A nanobody against a DUF2577 domain-containing protein

Let us begin with a tyrosine. It lay on a strand of our target, a DUF2577 domain-containing protein from unclassified Lachnospiraceae, and offered a binder both an aromatic face and a hydroxyl group. Every structure and binding effect here was computed from modelled interfaces, and none was measured.

The target sequence: MKKKILDLMKTEFLKNLSLADLELLEGEEGEIKKRDANGIETGDIEHFAKILVEVKKGNGALSRLQIPVKIPNGKLKFKSEEIENGTQSYLVYFKDLEISFIDSKGNAYFRAKDYEIEEDKNDDFK

The starting nanobody: DVQLQASGGGSVQAGGSLRLSCVASQNIDENVLLGWYRQVPGSQRERVALILDDISSYAGSVEGRFTISRDNAKNSIYLQMNNLKPEDSAVYYCRAPLLSKYWGQGTQVTVSS

This is the structural model for those sequences.
């Protein structure tokens, strides 16, 4: 019963987050060494991208929320220096955004299958 | 790439209404994120409304006046625009941002005072 209600709340939250104006703040690529069922490294490496987005102002209670999202097997689709020096501003759309787990402290960890970016030259909506 | 064709623009007096339509070239379902955008000459495109499944979001400038909706049986989304203002004059575009990078043709909306 309680588990089903939590799943519904996650679903509605993720829909609303997917519809928000998400500004790209930064990103990085990383690697995780894969392990077998016995905890022994297999020699395989899982690549991922992790991007940080911020909900733009004017989105109610979600405004200014910063969310790191992991993209398994993903790559960055932008040059980090363009974001850091302010020459480009991007909005982000996530494909299949989900909460992969919530830890014992209540922190949510987000994942998406993929993402797309859109140039945002109208900074008035920030 | 999914192609979307916007139509239904026209000229209307301030306070009037228009309903824009957008037909997709491929099946769209409730899991496809879709949106309406507009561009005033000399300005960047701005996002007007998004829809995903049964929920939608709007730019603050149009909230309460515009309604985005979808009809999956017709592979279409719509934008009902009520209480139109001269500042709503723009070329309107529809897009599935996760499925296409290209904007396609827009439809002109002109609101006279």

Numbering ran sequentially along each chain, without an antibody scheme. Our tyrosine was target Y93, surrounded at the start by binder L33, Y37, R47, P97 and L98. The binder's CDR2 loop lay against a helical stretch carrying target K15, N16 and L19. Each trial made substitutions in the running best and was compared with it.

Trial 1. The variant with I to W at position 51, D to Y at 53 and D to G at 54 behaved in the predictions as a compromised binder, and was set aside. Both aspartates in CDR2 had formed salt bridges with target K15, while I51 had only grazed target L19. The variant could not be placed reliably. Lost charge pairing may have contributed, but so might the added bulk.

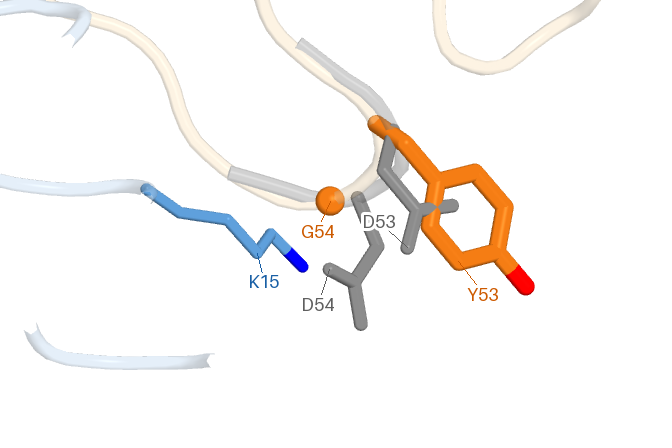
D to Y at 53 and D to G at 54 beside target K15, with old side chains gray, new ones orange and target residues blue. These views use one predicted model apiece and draw its polar contacts as dashes; the text goes by what most predictions agree on, which may be fewer bonds.

Trial 2. L to F at position 52 was predicted to be detrimental to binding, and was dropped. This CDR2 leucine had rested against target K15 and L19. With phenylalanine the binding geometry became uncertain, so the larger ring perhaps fitted poorly in this particular interface.

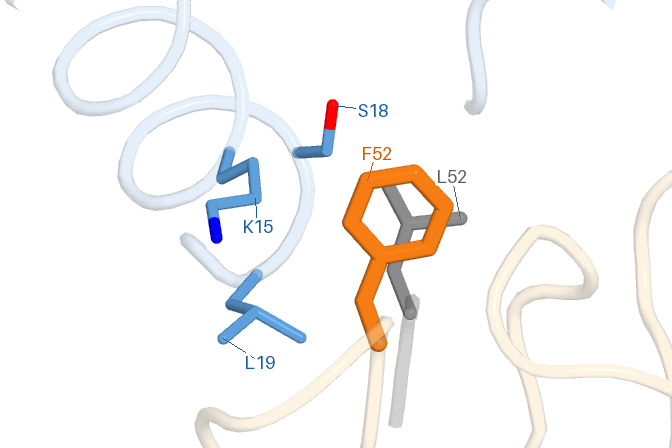
L to F at 52 with target K15, S18 and L19.

Trial 3. With P to T at position 97, the variant was expected to bind far less strongly than the running best, and was discarded. The CDR3 proline had leaned on target Y93, and its replacement left no dependable model of the complex. A small, polar, branched side chain was probably a poor partner for that ring.

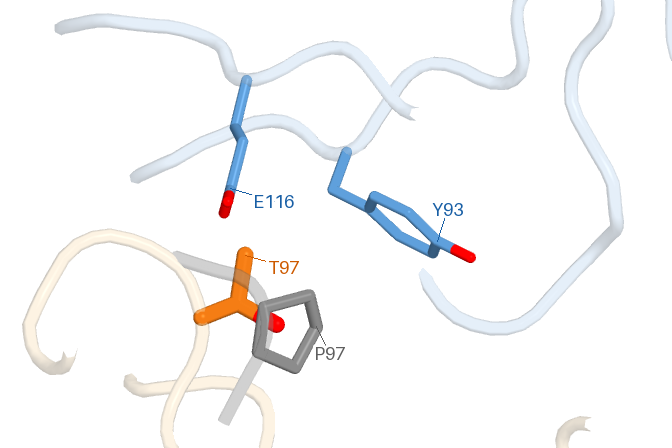
P to T at 97 with target Y93 and E116.

Trial 4. Next came L to Y at position 50 with P to I at 97. The computed outcome was a large decline, and neither was kept. L50 in CDR2 had touched target L19, and P97 had touched target Y93. Both nonpolar contacts were altered at once and no clear arrangement emerged, so the blame could not be divided.

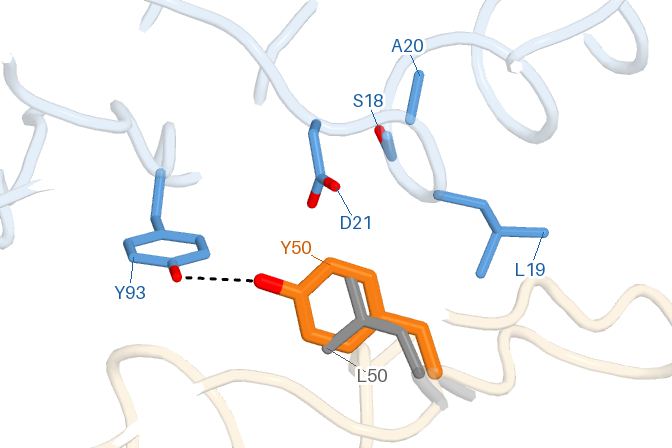
L to Y at 50 with target S18, L19, A20, D21 and Y93.

Trial 5. The variant with L to V at position 33 was modelled as equivalent to the running best, and leucine stayed. In CDR1, valine preserved the contact with target Y93 and added one with target L19, while binder L98 reached target Y115. Either aliphatic residue apparently served here, and extra contacts brought no evident gain.

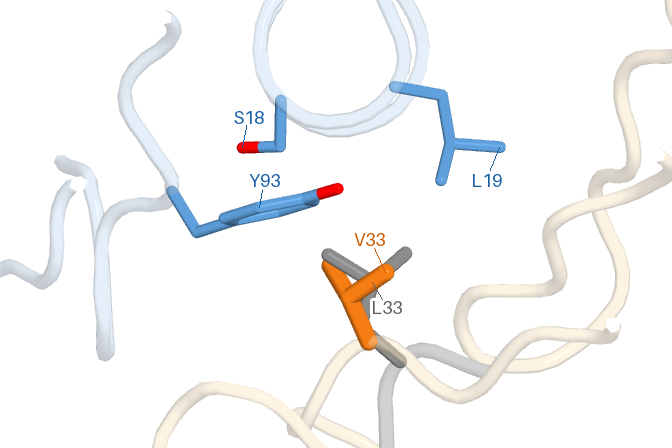
L to V at 33 with target S18, L19 and Y93.

Trial 6. R to N at position 95, together with P to D at 97, was predicted to be highly detrimental, and the starting design remained the running best. Binder R95 had formed a salt bridge with target E118, and P97 had met target Y93. The variant found no convincing placement. Removing a positive charge and adding a negative one near target glutamates plausibly disfavored it.

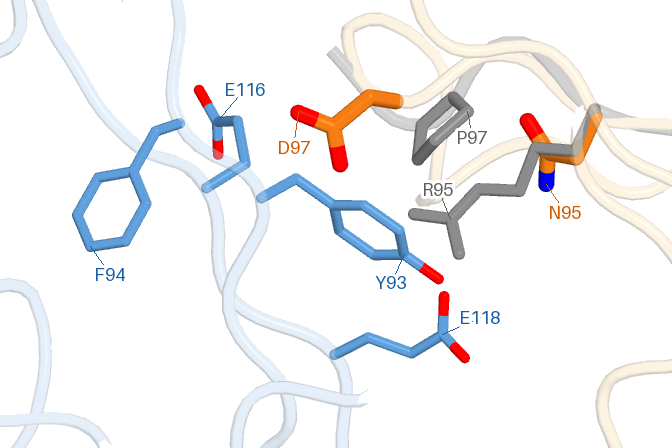
R to N at 95 and P to D at 97, laid onto the earlier design's pose, with target Y93, F94, E116 and E118.

Trial 7. With S to K at position 57, the variant was predicted to bind more strongly, and became the running best. The CDR2 serine had hydrogen-bonded to the backbone of target L19. Lysine kept that bond, lay along target L19, F125 and K126, and formed a salt bridge with target D21. A long nonpolar stem with a positive tip seemed to suit this mixed surface. Elsewhere, binder R45, R47 and L50 gained target K121, D123 and F125 respectively, although the Y37 bond to target Y93 and the R95 bridge to target E118 were lost.

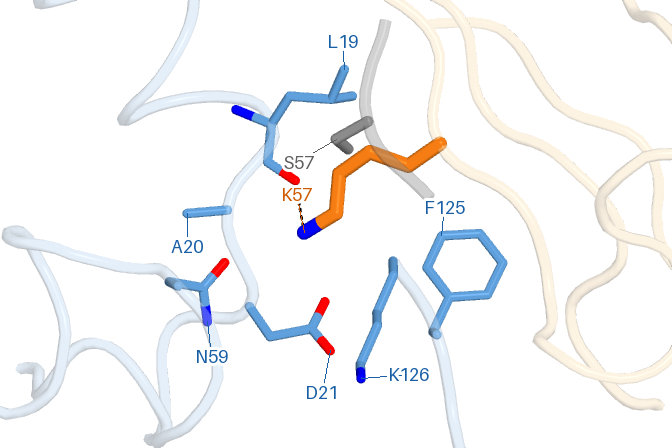
S to K at 57 with target L19, A20, D21, N59, F125 and K126.

Trial 8. L to F at position 52 was tried again, now alongside K57. The computed outcome was essentially no change, and leucine was retained. Leucine had been touching target K15, whereas phenylalanine also reached S18 and L19. Notice that a substitution unfavorable in trial 2 was now tolerated, which suggested that its cost depended on the surrounding interface.

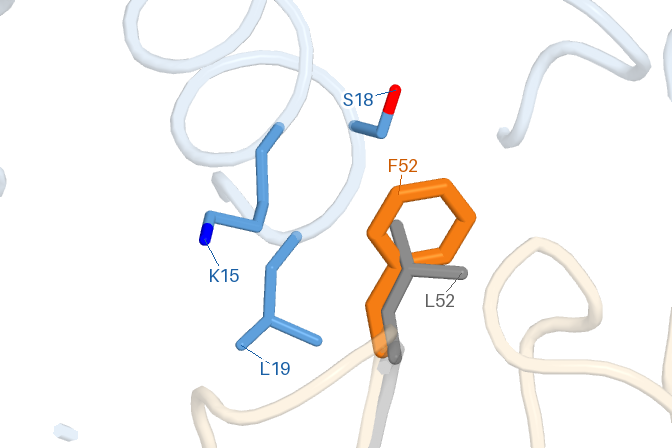
L to F at 52 with target K15, S18 and L19.

Trial 9. The variant with I to Y at position 55 and P to F at 97 behaved in the predictions as an improved binder, and both were carried forward. In CDR2, position 55 went from touching target K15 and L19 to touching E12 and K15. In CDR3, phenylalanine settled against target Y93, which proline had by then only skimmed. Binder R95 bridged to target E116 and E118, while D54 lost its bridge to target K15. The broad aromatic surfaces may have helped, but neither substitution was isolated.

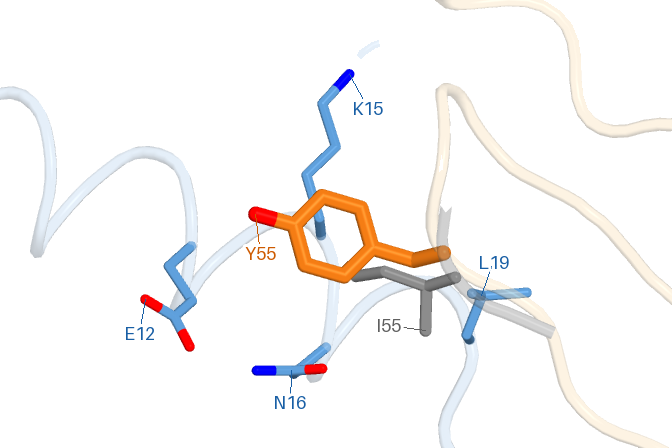
I to Y at 55 with target E12, K15, N16 and L19.

Trial 10. K to Y at position 57 was expected to be severely detrimental, so lysine stayed. It had been lying against target L19, F125 and K126, pairing with D21 and hydrogen-bonding to N59. Tyrosine left the complex without a trustworthy model. A rigid, neutral ring presumably could not replace that combination of flexibility and charge.

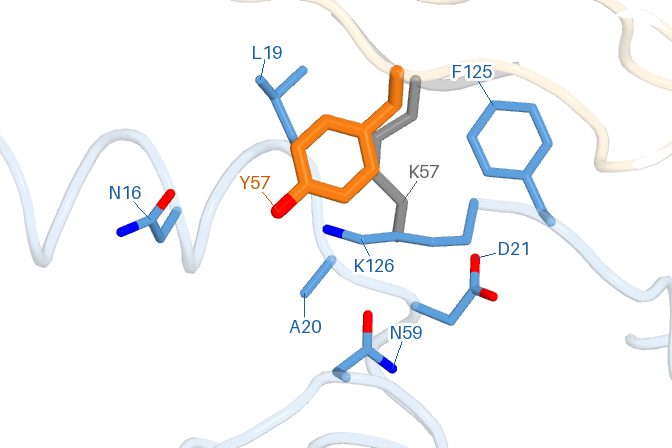
K to Y at 57 with target N16, L19, A20, D21, N59, F125 and K126.

Trial 11. With V to S at position 32, L to N at 99 and K to M at 101, the variant was predicted to bind more strongly, and became the running best. In CDR3, methionine lay against target E116, where lysine had made no lasting contact. S32 in CDR1 merely brushed target K95, and position 99 exchanged a faint contact with K95 for one with D114. Binder E30 gained a backbone hydrogen bond with target K15, R47 a bridge to target E118, and F97 contact with target F94, though some other CDR3 contacts lapsed. The benefit may have been partly indirect, and no single substitution could claim it.

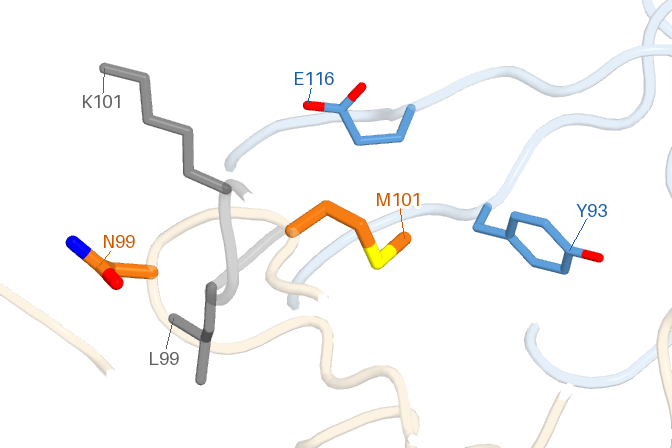
K to M at 101 and L to N at 99, with the old binder laid onto the new pose, beside target Y93 and E116.

Trial 12. We then had N to P at position 31, L to M at 52 and S to G at 100. The computed outcome was a steep decline, and all were dropped. Position 52 moved from target K15 to S18, while 31 and 100 had little target contact before or after. Binder E30 and F97 lost their backbone bonds with target K15 and K95, and L50 left target Y93. Proline and glycine may have reshaped the loops.

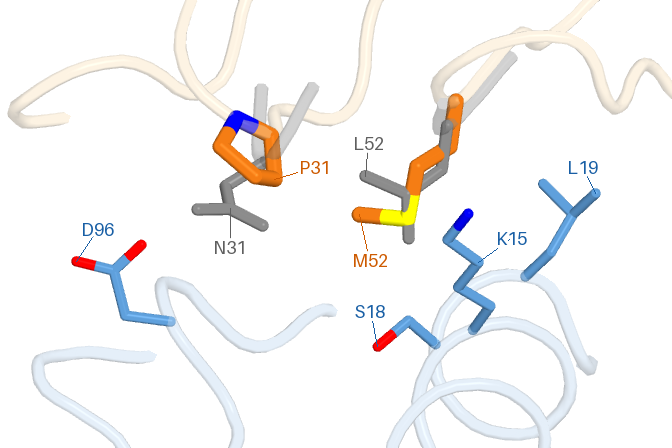
L to M at 52 and N to P at 31 with target K15, S18, L19 and D96.

Trial 13. The variant with S to K at position 32, K to W at 57 and F to P at 97 was modelled as a badly compromised binder, and was discarded. S32 had only grazed target K95, but K57 had held its network around target D21, and F97 had spanned target Y93 to K95 and D114 to E116. No reliable arrangement remained, probably because two well-connected side chains went together.

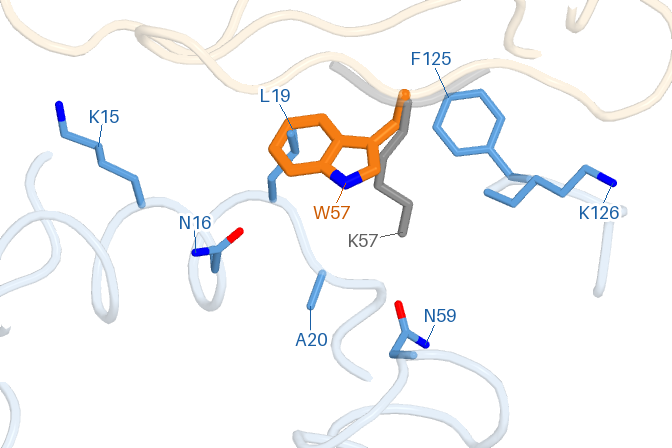
K to W at 57, laid onto the earlier design's pose, with target K15, N16, L19, A20, N59, F125 and K126.

Trial 14. Y to F at position 55, F to I at 97 and L to K at 98 were together predicted to be highly detrimental, and were not kept. Without its hydroxyl, position 55 lost a hydrogen bond to target E12 and scarcely met the helix. Isoleucine retained only target Y93 from the broad patch beneath F97, and position 98 lost its backbone bond to target K95. Any of these losses could have mattered.

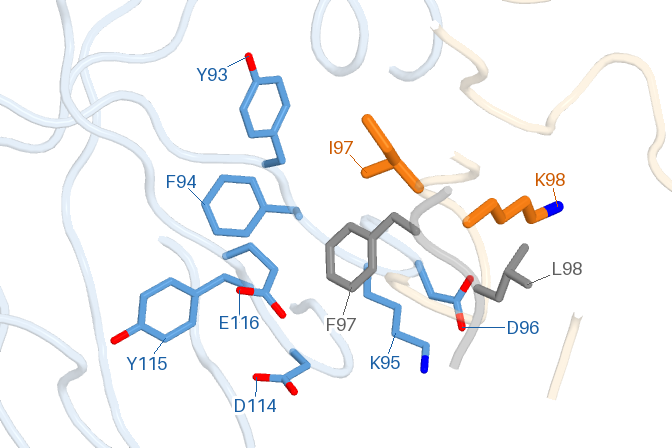
F to I at 97 and L to K at 98 with target Y93, F94, K95, D96, D114, Y115 and E116.

Trial 15. With N to D at position 31, L to Y at 98 and S to I at 100, the variant was expected to bind far less strongly, and was set aside. Binder D31 paired with target K15 but sat near the like charge of target D96. Y98 spread over target Y93, F94, K95 and E116, while I100 made no lasting contact. Meanwhile binder F97 lost target F94 and its backbone bond to K95, and E30 lost its bond with target K15. The new contacts apparently could not compensate.

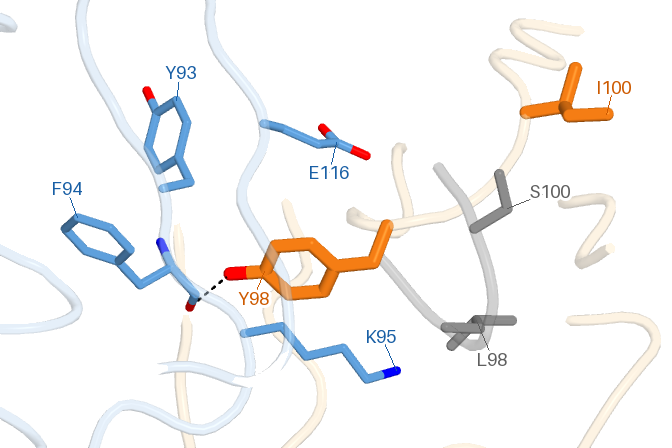
L to Y at 98 and S to I at 100, with the old binder laid onto the new pose, beside target Y93, F94, K95 and E116.

Trial 16. The substitutions were N to E at position 31, S to G at 32 and L to I at 50. The computed outcome was a large decline, leaving the running best unchanged. Positions 31 and 32 lost their faint contacts. Isoleucine kept target F125 but traded Y93 for L19, binder Y37 left target E118, and E30 again lost its bond with target K15. These modest substitutions seemed to disturb the wider interface.

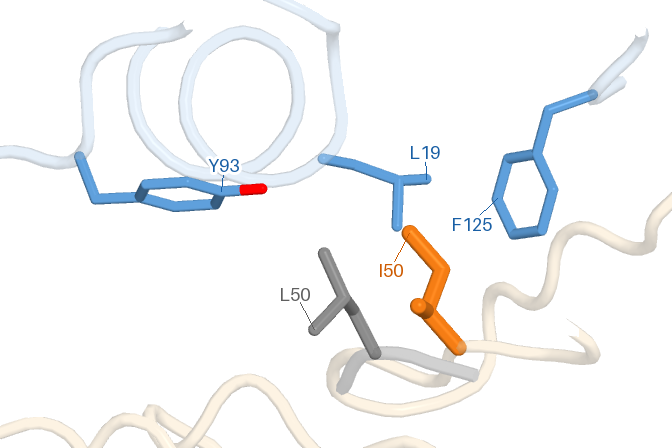
L to I at 50 with target L19, Y93 and F125.

The overall best was the design from trial 11, carrying S32, Y55, K57, F97, N99 and M101. It had a confidently modelled interface and was predicted to bind far better than the start.

Its sequence: DVQLQASGGGSVQAGGSLRLSCVASQNIDENSLLGWYRQVPGSQRERVALILDDYSKYAGSVEGRFTISRDNAKNSIYLQMNNLKPEDSAVYYCRAFLNSMYWGQGTQVTVSS

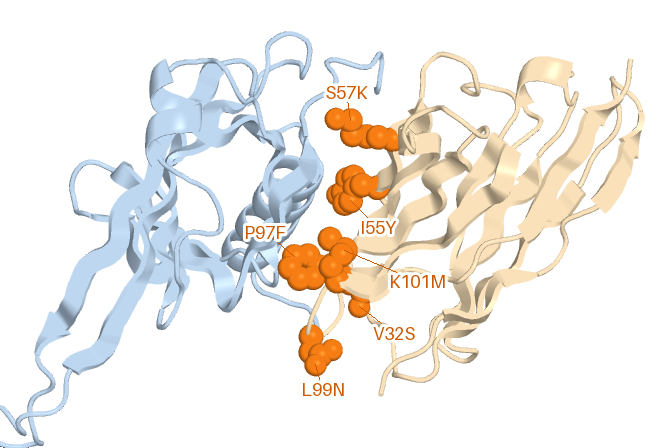
The whole final complex, with the target pale blue, the binder pale orange and side chains differing from the start as orange spheres.

So what did this target want? The predictions favored nonpolar cover for target Y93, from binder L33, L50 and an aromatic ring at 97 that also reached the neighboring strand. At 57 they favored lysine, long enough to lie against target L19 and F125 and charged to pair with D21. This was the only gain traced to a single substitution. The best design also placed a hydroxyl-bearing ring at 55 against target E12, and arginines at 47 and 95 against acidic target residues, both reaching E118.

The predictions argued against aromatics at 57 and against small polar or branched residues at 97. They also discouraged combinations that disturbed the backbone bonds from binder E30 to target K15 and from CDR3 to target K95, even when new contacts appeared in exchange.